# Minibinder design against molluscan Protein C10

The target is Protein C10, from Mollusca.

Target sequence: MAAPLQHFSLQDCKNALSDVLDALKEGENFQRLEEAKISAGNDMLRTMQIVFPVATNIQMTVIERYGFPPDGEGIIRFTQAVKMYEKQDEEIQQLNHALKTLLIPSVTVVPSGPEQHNGS

Starting binder sequence: SLSSKMSKEERERALRMFREAQNQLMRLYVKNGGKDREKYLKIFNNMLEQAKYYLVLVDDDDDYEEAERILDEYRDEFEDFLDRVDN

Here is the predicted structure of the unmutated complex.
Amino acid sequence: MAAPLQHFSLQDCKNALSDVLDALKEGENFQRLEEAKISAGNDMLRTMQIVFPVATNIQMTVIERYGFPPDGEGIIRFTQAVKMYEKQDEEIQQLNHALKTLLIPSVTVVPSGPEQHNGS
Amino acid sequence: SLSSKMSKEERERALRMFREAQNQLMRLYVKNGGKDREKYLKIFNNMLEQAKYYLVLVDDDDDYEEAERILDEYRDEFEDFLDRVDN
Repeated sequence: MAAPLQHFSLQDCKNALSDVLDALKEGENFQRLEEAKISAGNDMLRTMQIVFPVATNIQMTVIERYGFPPDGEGIIRFTQAVKMYEKQDEEIQQLNHALKTLLIPSVTVVPSGPEQHNGS
Repeated sequence: SLSSKMSKEERERALRMFREAQNQLMRLYVKNGGKDREKYLKIFNNMLEQAKYYLVLVDDDDDYEEAERILDEYRDEFEDFLDRVDN
């Protein structure tokens, strides 16, 4: 096991992941994300310029309380620490899966054609 | 297996989204008459960083280095494009 940072334990990782999930679901943040999506519409360039930074800024604010810089380095380091701990802890694995589901549009794949039927 | 297949599909989707946005940015640079190069580089680099965050989140550790290399190739292509328009 690689030597972890002195002040980011496995329990800190669980707490940080839970806080990130709570923050992304919090009604004011949810409204900000929805407003960003409306502003971007179907424009992929705008989506990357407006929507994605709203989500990552929320994440940055939370992980800063756990000692990560509130920038891209912090997000990358946090994500890598989560990946390290999830290899040895099933609860962290479940929390990280929930985070991926919330951050990644898992359903909206740009299909090759209109195949969306009303039935499931 | 299943986890690896899902990660690969998410990775490919992310790269397609980034490529589409890159192409839109290139078209805008041409429409702007090839002006404000530094502005367009900044927009591109910010989009590249967002793609990196997403890829670190979804990739298995073994695959992230390949994805990062692909993004570096896209950066080279973007800079070559700006050079061609400037001429």

All structures and binding effects described here are computed predictions, and none is a measurement.

## The binder's helices and target M44, L45 and F52

Step 1 makes R13L/Y54L/Y64A in the binder, and predicted binding is improved. On helix 1, L13 rests against target S106, which the arginine only grazed. On helix 2, Y54 lay against target I104, whereas L54 meets target F52, a suitable partner for a nonpolar side chain. Position 64, on helix 3, has no lasting contact in either form. Binder E10 also gains a salt bridge to target K100. The credit cannot be divided among the mutations, and all three carry forward in the new incumbent, the best design so far.

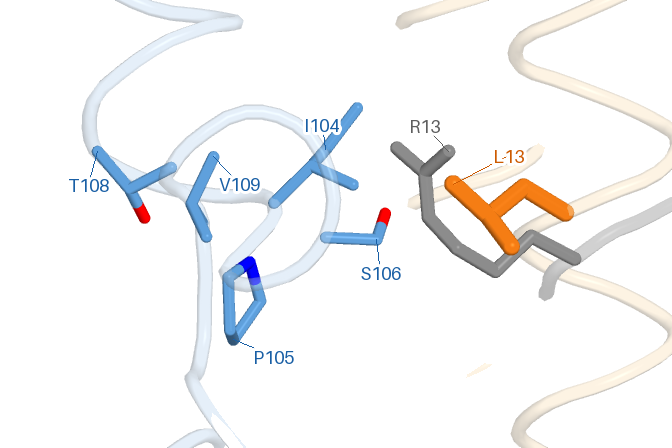
R13L near target I104, P105 and S106, with the old side chain gray, the new one orange and target residues blue, as in all close-ups. The close-ups each come from a single predicted structure, whose polar contacts are dashed; the text counts only contacts that most of the models share.

Step 2, L13F/A21L/L28P/M47F, is predicted to weaken binding sharply. Binder A21 sat against target M44, L45 and M48, but leucine reaches only L45. F47 trades the methionine's contacts with target L45 and M48 for Q49, and F13 moves to target M44 as the pose shifts. Crowding at 21 and 47 is a plausible cause, though proline at 28 may also disturb helix 1.

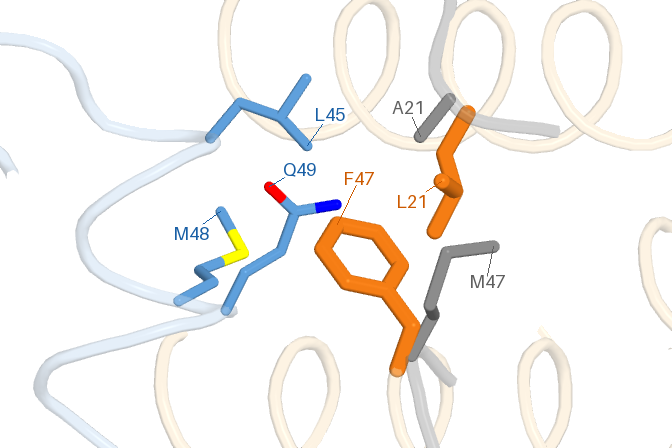
A21L and M47F beside target L45, M48 and Q49, with the old binder laid onto the new pose.

With L57H/D59A/D61W in step 3, the binder is far less likely to bind, by the model. H57 keeps the leucine's contacts with target T79 and K100 and adds L99 and L103, but brings a polar ring among those leucines. In the loop after helix 2, A59 retains the backbone hydrogen bond to target K83, while W61 gives up the salt bridge to target K87. The added contacts apparently do not make up for the changed chemistry.

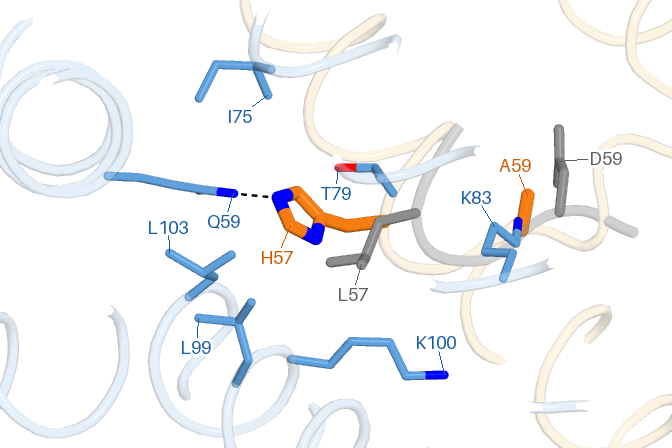
L57H and D59A with target T79, K83, L99, K100 and L103.

Step 4 tries L13F/A21M/L54M/D59S, which is predicted to be very damaging. M54 extends from target F52 to M44 and M48, and S59 preserves the backbone bond to target K83. However, F13 has no stable partner, and M21 holds only target L45. The binder moves, taking its M17 off target F52 and its E20 off target M44. As in step 2, a bulkier residue 21 may be prying helix 1 away.

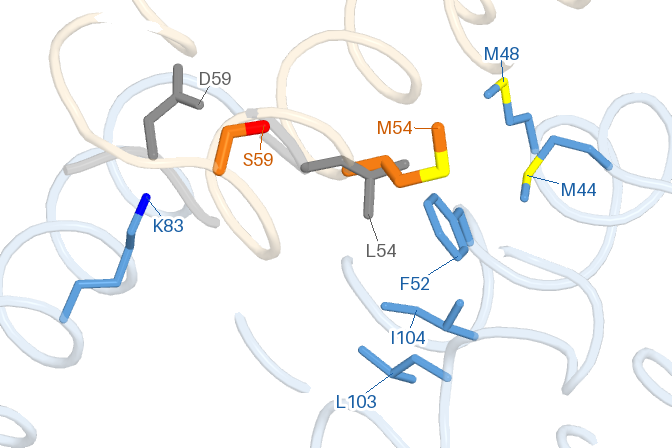
L54M and D59S with target M44, M48, F52 and K83.

## Helix 2 and the loop that follows it

Predicted binding falls steeply in step 5, Q24F/M47Q/Q50M/V56K. Binder Q24 made hydrogen bonds to target D43 and to the backbone of M44 and L45. A phenylalanine side chain cannot form these, and F24 loses contact. Q47 likewise leaves the nonpolar target L45 and M48. M50 stays against target F52, P53 and T56, and K56 adds target Q80, so the losses at 24 and 47 seem the likelier reasons for the altered pose.

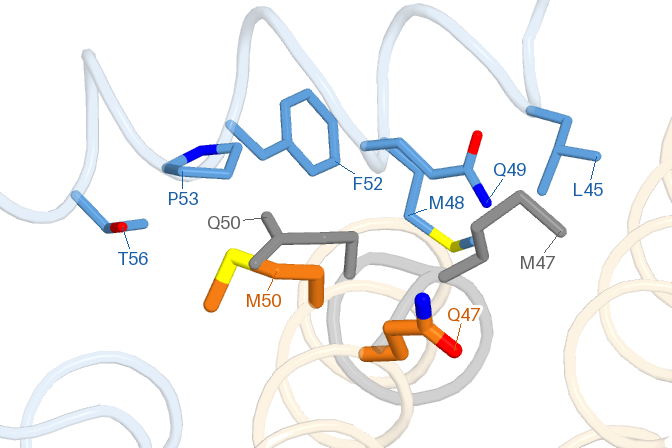
Q50M and M47Q with target L45, M48, F52, P53 and T56.

Step 6, L13S/A51M/Y53S, is predicted to weaken binding. The ring of binder Y53 covered target T56, G72, I75 and I76, whereas serine only skims the last three. S13 also has just a light touch near target S106. M51 gains a firmer contact with target M48, which probably cannot repay the nonpolar surface left uncovered.

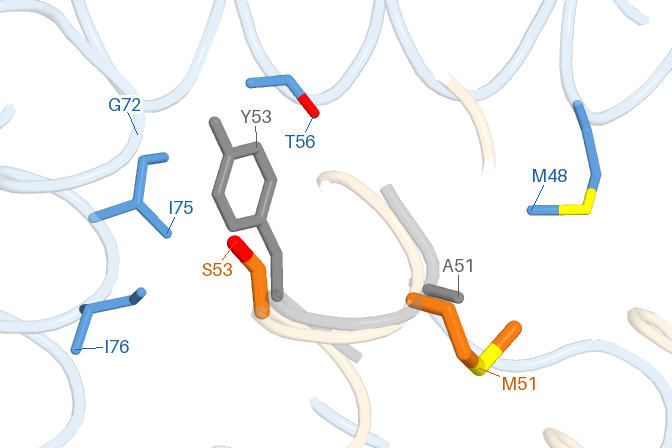
Y53S and A51M with target M48, T56, G72, I75 and I76.

For step 7, I43T/N46E/Q50I, predicted binding is essentially unchanged. T43 meets target Q49 as the isoleucine did, and position 46 stays out of contact. I50 exchanges target P53 and a hydrogen bond to T56 for M48, while keeping F52. Binder Y53 gains target Q59 and L103 but leaves G72 and I76. These trades may cancel out, and the step 1 design remains the incumbent.

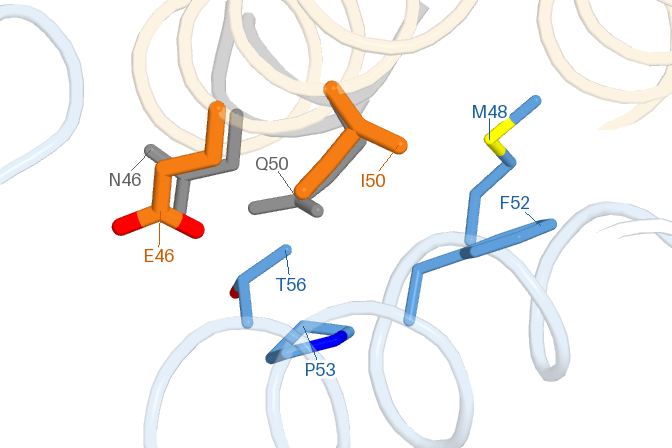
Q50I and N46E with target M48, F52, P53 and T56.

The mutations of step 8, L25F/V56I/D61E, look conservative but are predicted to be highly damaging. F25 still lies against target L45. I56 moves from target T79 to I76 and loses the backbone hydrogen bond to K83. E61 keeps its negative charge yet no longer pairs with target K87. The end of helix 2 and its loop therefore seem sensitive to side-chain length.

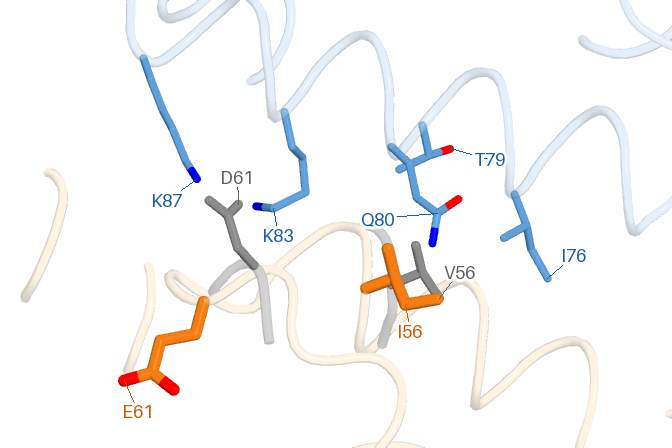
V56I and D61E with target I76, T79, K83 and K87.

Step 9 introduces E10D/M47R/D61N, and predicted binding is greatly reduced. None of the new residues holds a lasting contact, and the binder is repositioned. The shorter D10 misses target K100, and neutral N61 cannot form the salt bridge to target K87. R47 puts a charge where methionine met target L45 and M48, likely a poor match for that greasy patch.

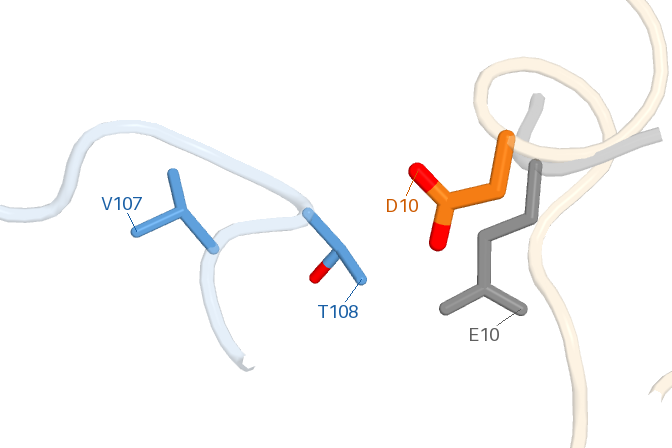
E10D with target V107 and T108, the old binder laid onto the new pose.

## Binder positions 21, 24 and 47 and their neighbours

By the model, A21L/Q50G/Y53M/V56Y in step 10 makes binding much less likely. No reliable placement of the binder emerges, so only the old contacts can guide an explanation. Glycine removes the side chain that met target F52 and P53 and tends to destabilize a helix. Methionine replaces the ring over target I75 and I76, and positions 21 and 56 both become bulkier.

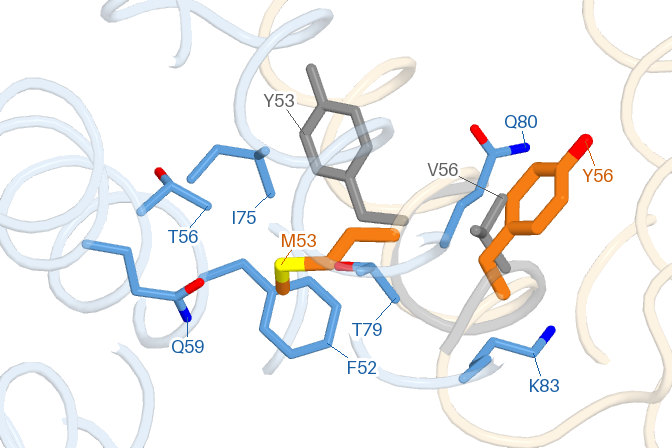
Y53M and V56Y with target F52, T56, I75, T79 and K83.

Step 11, A21L/M47A/D61Q, is predicted to weaken binding greatly. L21 only brushes target L45 and Q49, A47 no longer reaches target L45 and M48, and Q61 loses target K87. The pose changes again. The two helix positions appear to have complementary needs, with a small side chain at 21 and a long one at 47, and this variant reverses that arrangement.

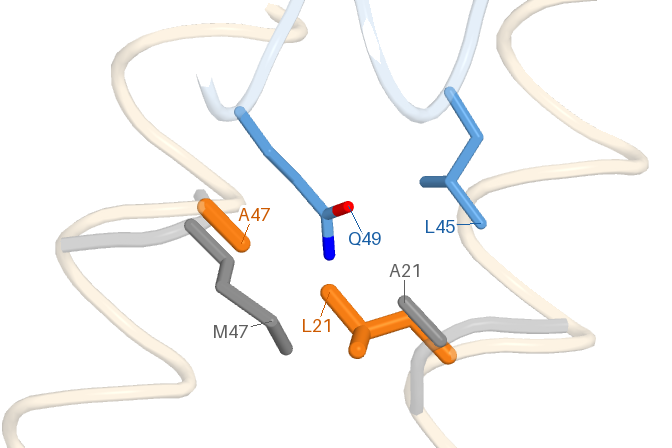
A21L and M47A near target L45 and Q49, with the old binder laid onto the new pose.

A large drop in predicted binding follows L13S/M17E/L54G in step 12. Binder M17 spanned target M44 and F52, but the charged E17 ends up by L45 in a shifted pose. G54 has no side chain to offer target F52, and S13 leaves target S106. Stripping nonpolar partners from both helices around the same target ring probably accounts for much of the loss.

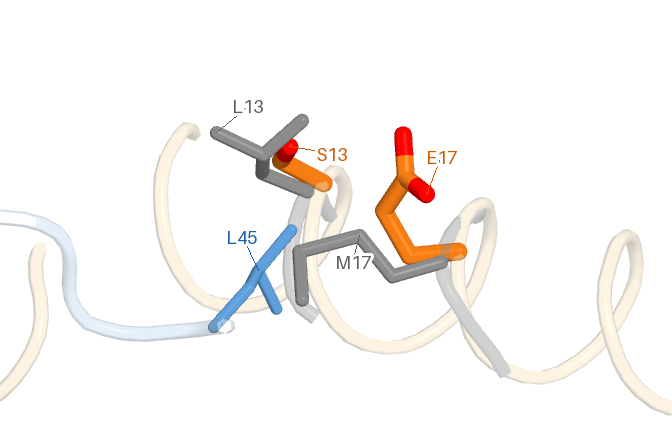
M17E and L13S with target L45, the old binder laid onto the new pose.

Step 13 tests M47W/Q50E/L57V and is predicted to be severely damaging. The model cannot settle on a trustworthy complex, so the cause is uncertain. Tryptophan may be too large for the space by target L45 and M48, glutamate brings charge toward target F52, and valine shortens the side chain that reached target T79 and K100.

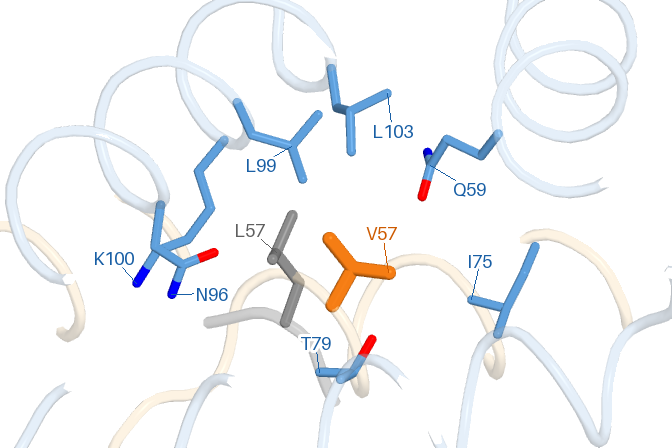
L57V with target T79, L99, K100 and L103.

In step 14, A21E/Q24T/K52Q leaves predicted binding much reduced. E21 makes only glancing contact with target L45, where alanine nestled among M44, L45 and M48. T24 is polar but apparently too short to reproduce the glutamine's hydrogen bonds around target D43. On helix 2, Q52 has a looser hold on target I76 than the lysine had. The binder shifts, and its M17 leaves target F52.

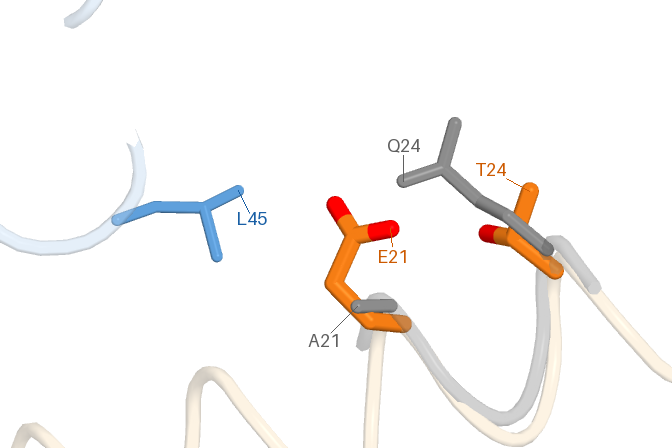
A21E and Q24T near target L45, with the old binder laid onto the new pose.

Step 15, A21S/Q24M/I43R/Y53L, is also predicted to weaken binding substantially. The small S21 keeps the alanine's contacts and adds a hydrogen bond to the backbone of target M44, while R43 adds one to target Q49. M24 still touches target L45 but loses the glutamine's hydrogen bonds, and L53 keeps target G72, I75 and I76 but drops T56. The new bonds may be poor substitutes for those of Q24, although the contacts do not fully explain so large a loss.

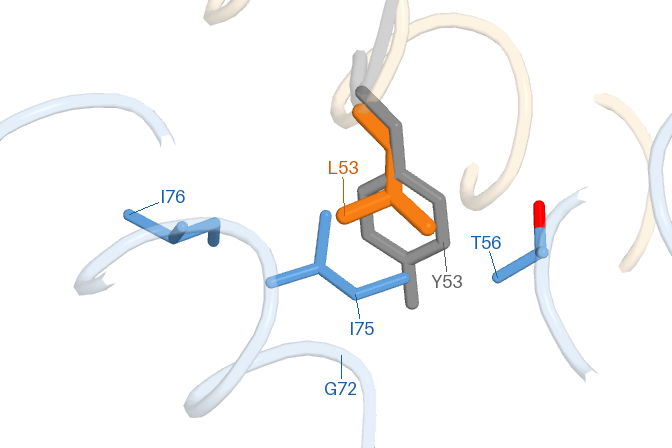
Y53L with target T56, G72, I75 and I76.

## The middle of helix 2 and the interface edges

Step 16 makes N46E/Q50I/D62V/D72E, which is predicted to be advantageous. I50 lies against target M48, F52 and P53, a nonpolar surface that suits isoleucine. In the loop, V62 forms a backbone hydrogen bond to target K83, where the aspartate had no regular contact. E46 and E72 stay clear of the target. Binder Y53 gains target L103 and a hydrogen bond to Q59, and binder V56 gains target Q80, although the salt bridge from binder E10 is lost.

N46E/Q50I brought no predicted gain alongside I43T in step 7, so the difference may lie in D62V, D72E or keeping I43. All four mutations carry forward in the new incumbent.

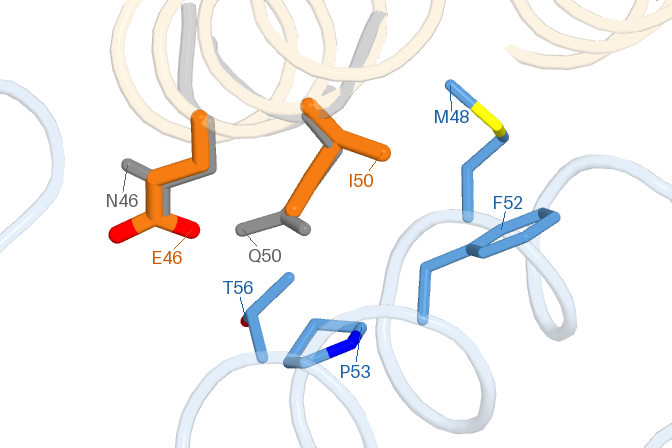
Q50I and N46E beside target M48, F52, P53 and T56.

Step 17, L13R/K31E/E66T, is predicted to be tolerated, with binding about level. The restored R13 lies along target V107 and V110, where leucine now only grazed I104. Positions 31 and 66 have no lasting contacts before or after, and binder V56 loses target Q80. Leucine at 13 thus seems dispensable in this background. The step 16 design stays the incumbent.

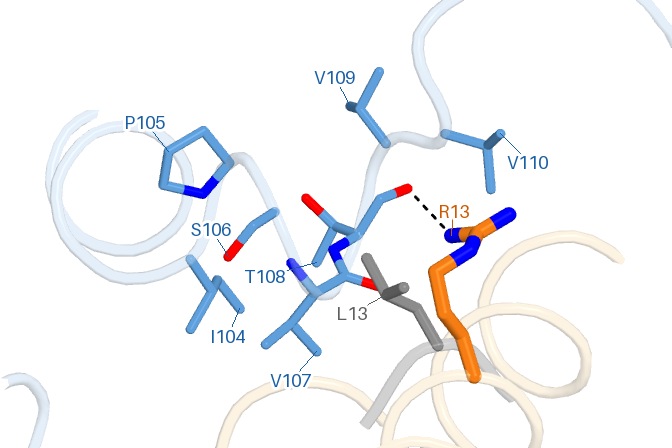
L13R beside the target stretch from I104 to V110.

With A21L/I43V/L54E/V56H in step 18, the model makes binding far less likely. It finds no dependable binding arrangement, leaving no new contacts to read. Plausible liabilities are the extra bulk at 21, a charge where L54 met target F52 and I104, and a polar ring where V56 fitted against target I76, T79 and Q80.

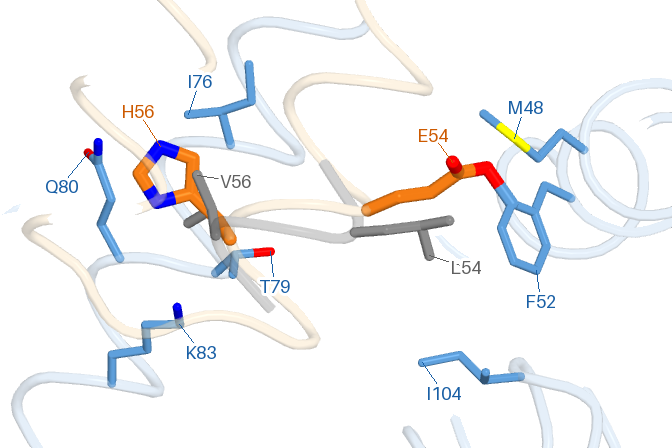
V56H and L54E with target F52, I76, T79, Q80 and I104.

Step 19, A21E/Y53F/L54H/D59N, is predicted to weaken binding heavily. E21 leaves target M44 and M48 for Q49. F53 retains ample nonpolar contact but lacks the hydroxyl that bonded to target Q59. H54 keeps target F52 and loses I104, while N59 preserves the backbone bond to target K83. In the displaced pose, binder Q24 also loses its bond to target D43, which suggests that mutations can undo contacts made by untouched residues.

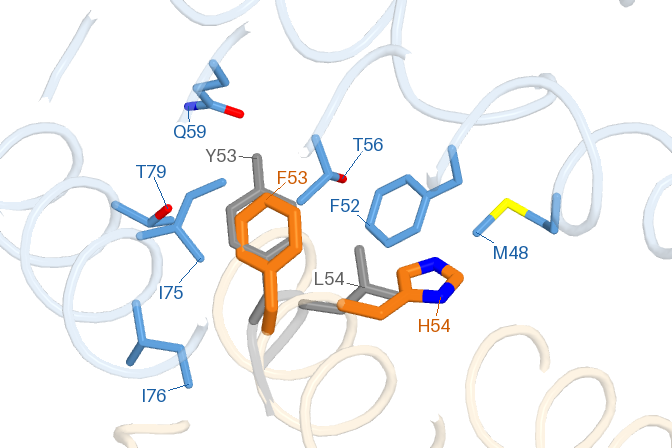
Y53F and L54H with target F52, T56, Q59, I75 and I76.

## The interface this target favors

The best design overall comes from step 16 and carries R13L/N46E/Q50I/Y54L/D62V/Y64A/D72E. Its interface is modelled with confidence, and its predicted binding is greatly improved over the start.

Final binder sequence: SLSSKMSKEERELALRMFREAQNQLMRLYVKNGGKDREKYLKIFNEMLEIAKYLLVLVDDDVDAEEAERILEEYRDEFEDFLDRVDN

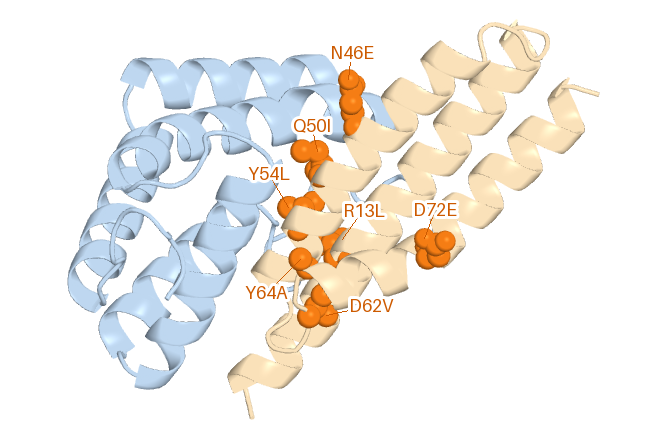
The whole final complex, with the target pale blue, the binder pale orange and side chains that differ from the start as orange spheres.

The predictions favor a nonpolar core over target M44, L45, M48 and F52, built from binder M17, A21, L25, M47, I50 and L54. Position 21 appears to need a small residue and 47 a long, flexible, nonpolar one. Beside them, Q24 supplies hydrogen bonds to target D43 and the neighbouring backbone. Every variant replacing A21, Q24, M47 or L54 has much weaker predicted binding, though each also carries other mutations.

Farther along helix 2, the model favors tyrosine at 53, covering target T56, I75 and L103 and bonding to Q59, with V56 and L57 around target T79. Target K83 takes backbone hydrogen bonds from binder positions 56, 59 and 62, so the shape of the loop probably matters. Keeping D61 is also favored, although its salt bridge is absent from the final interface. Peripheral positions such as 13, 31, 46 and 66 appear more permissive.

The predictions argue against bulk at 21, charge in the nonpolar core, glycine at contact positions on helix 2, and loss of the hydrogen bonds made by Q24.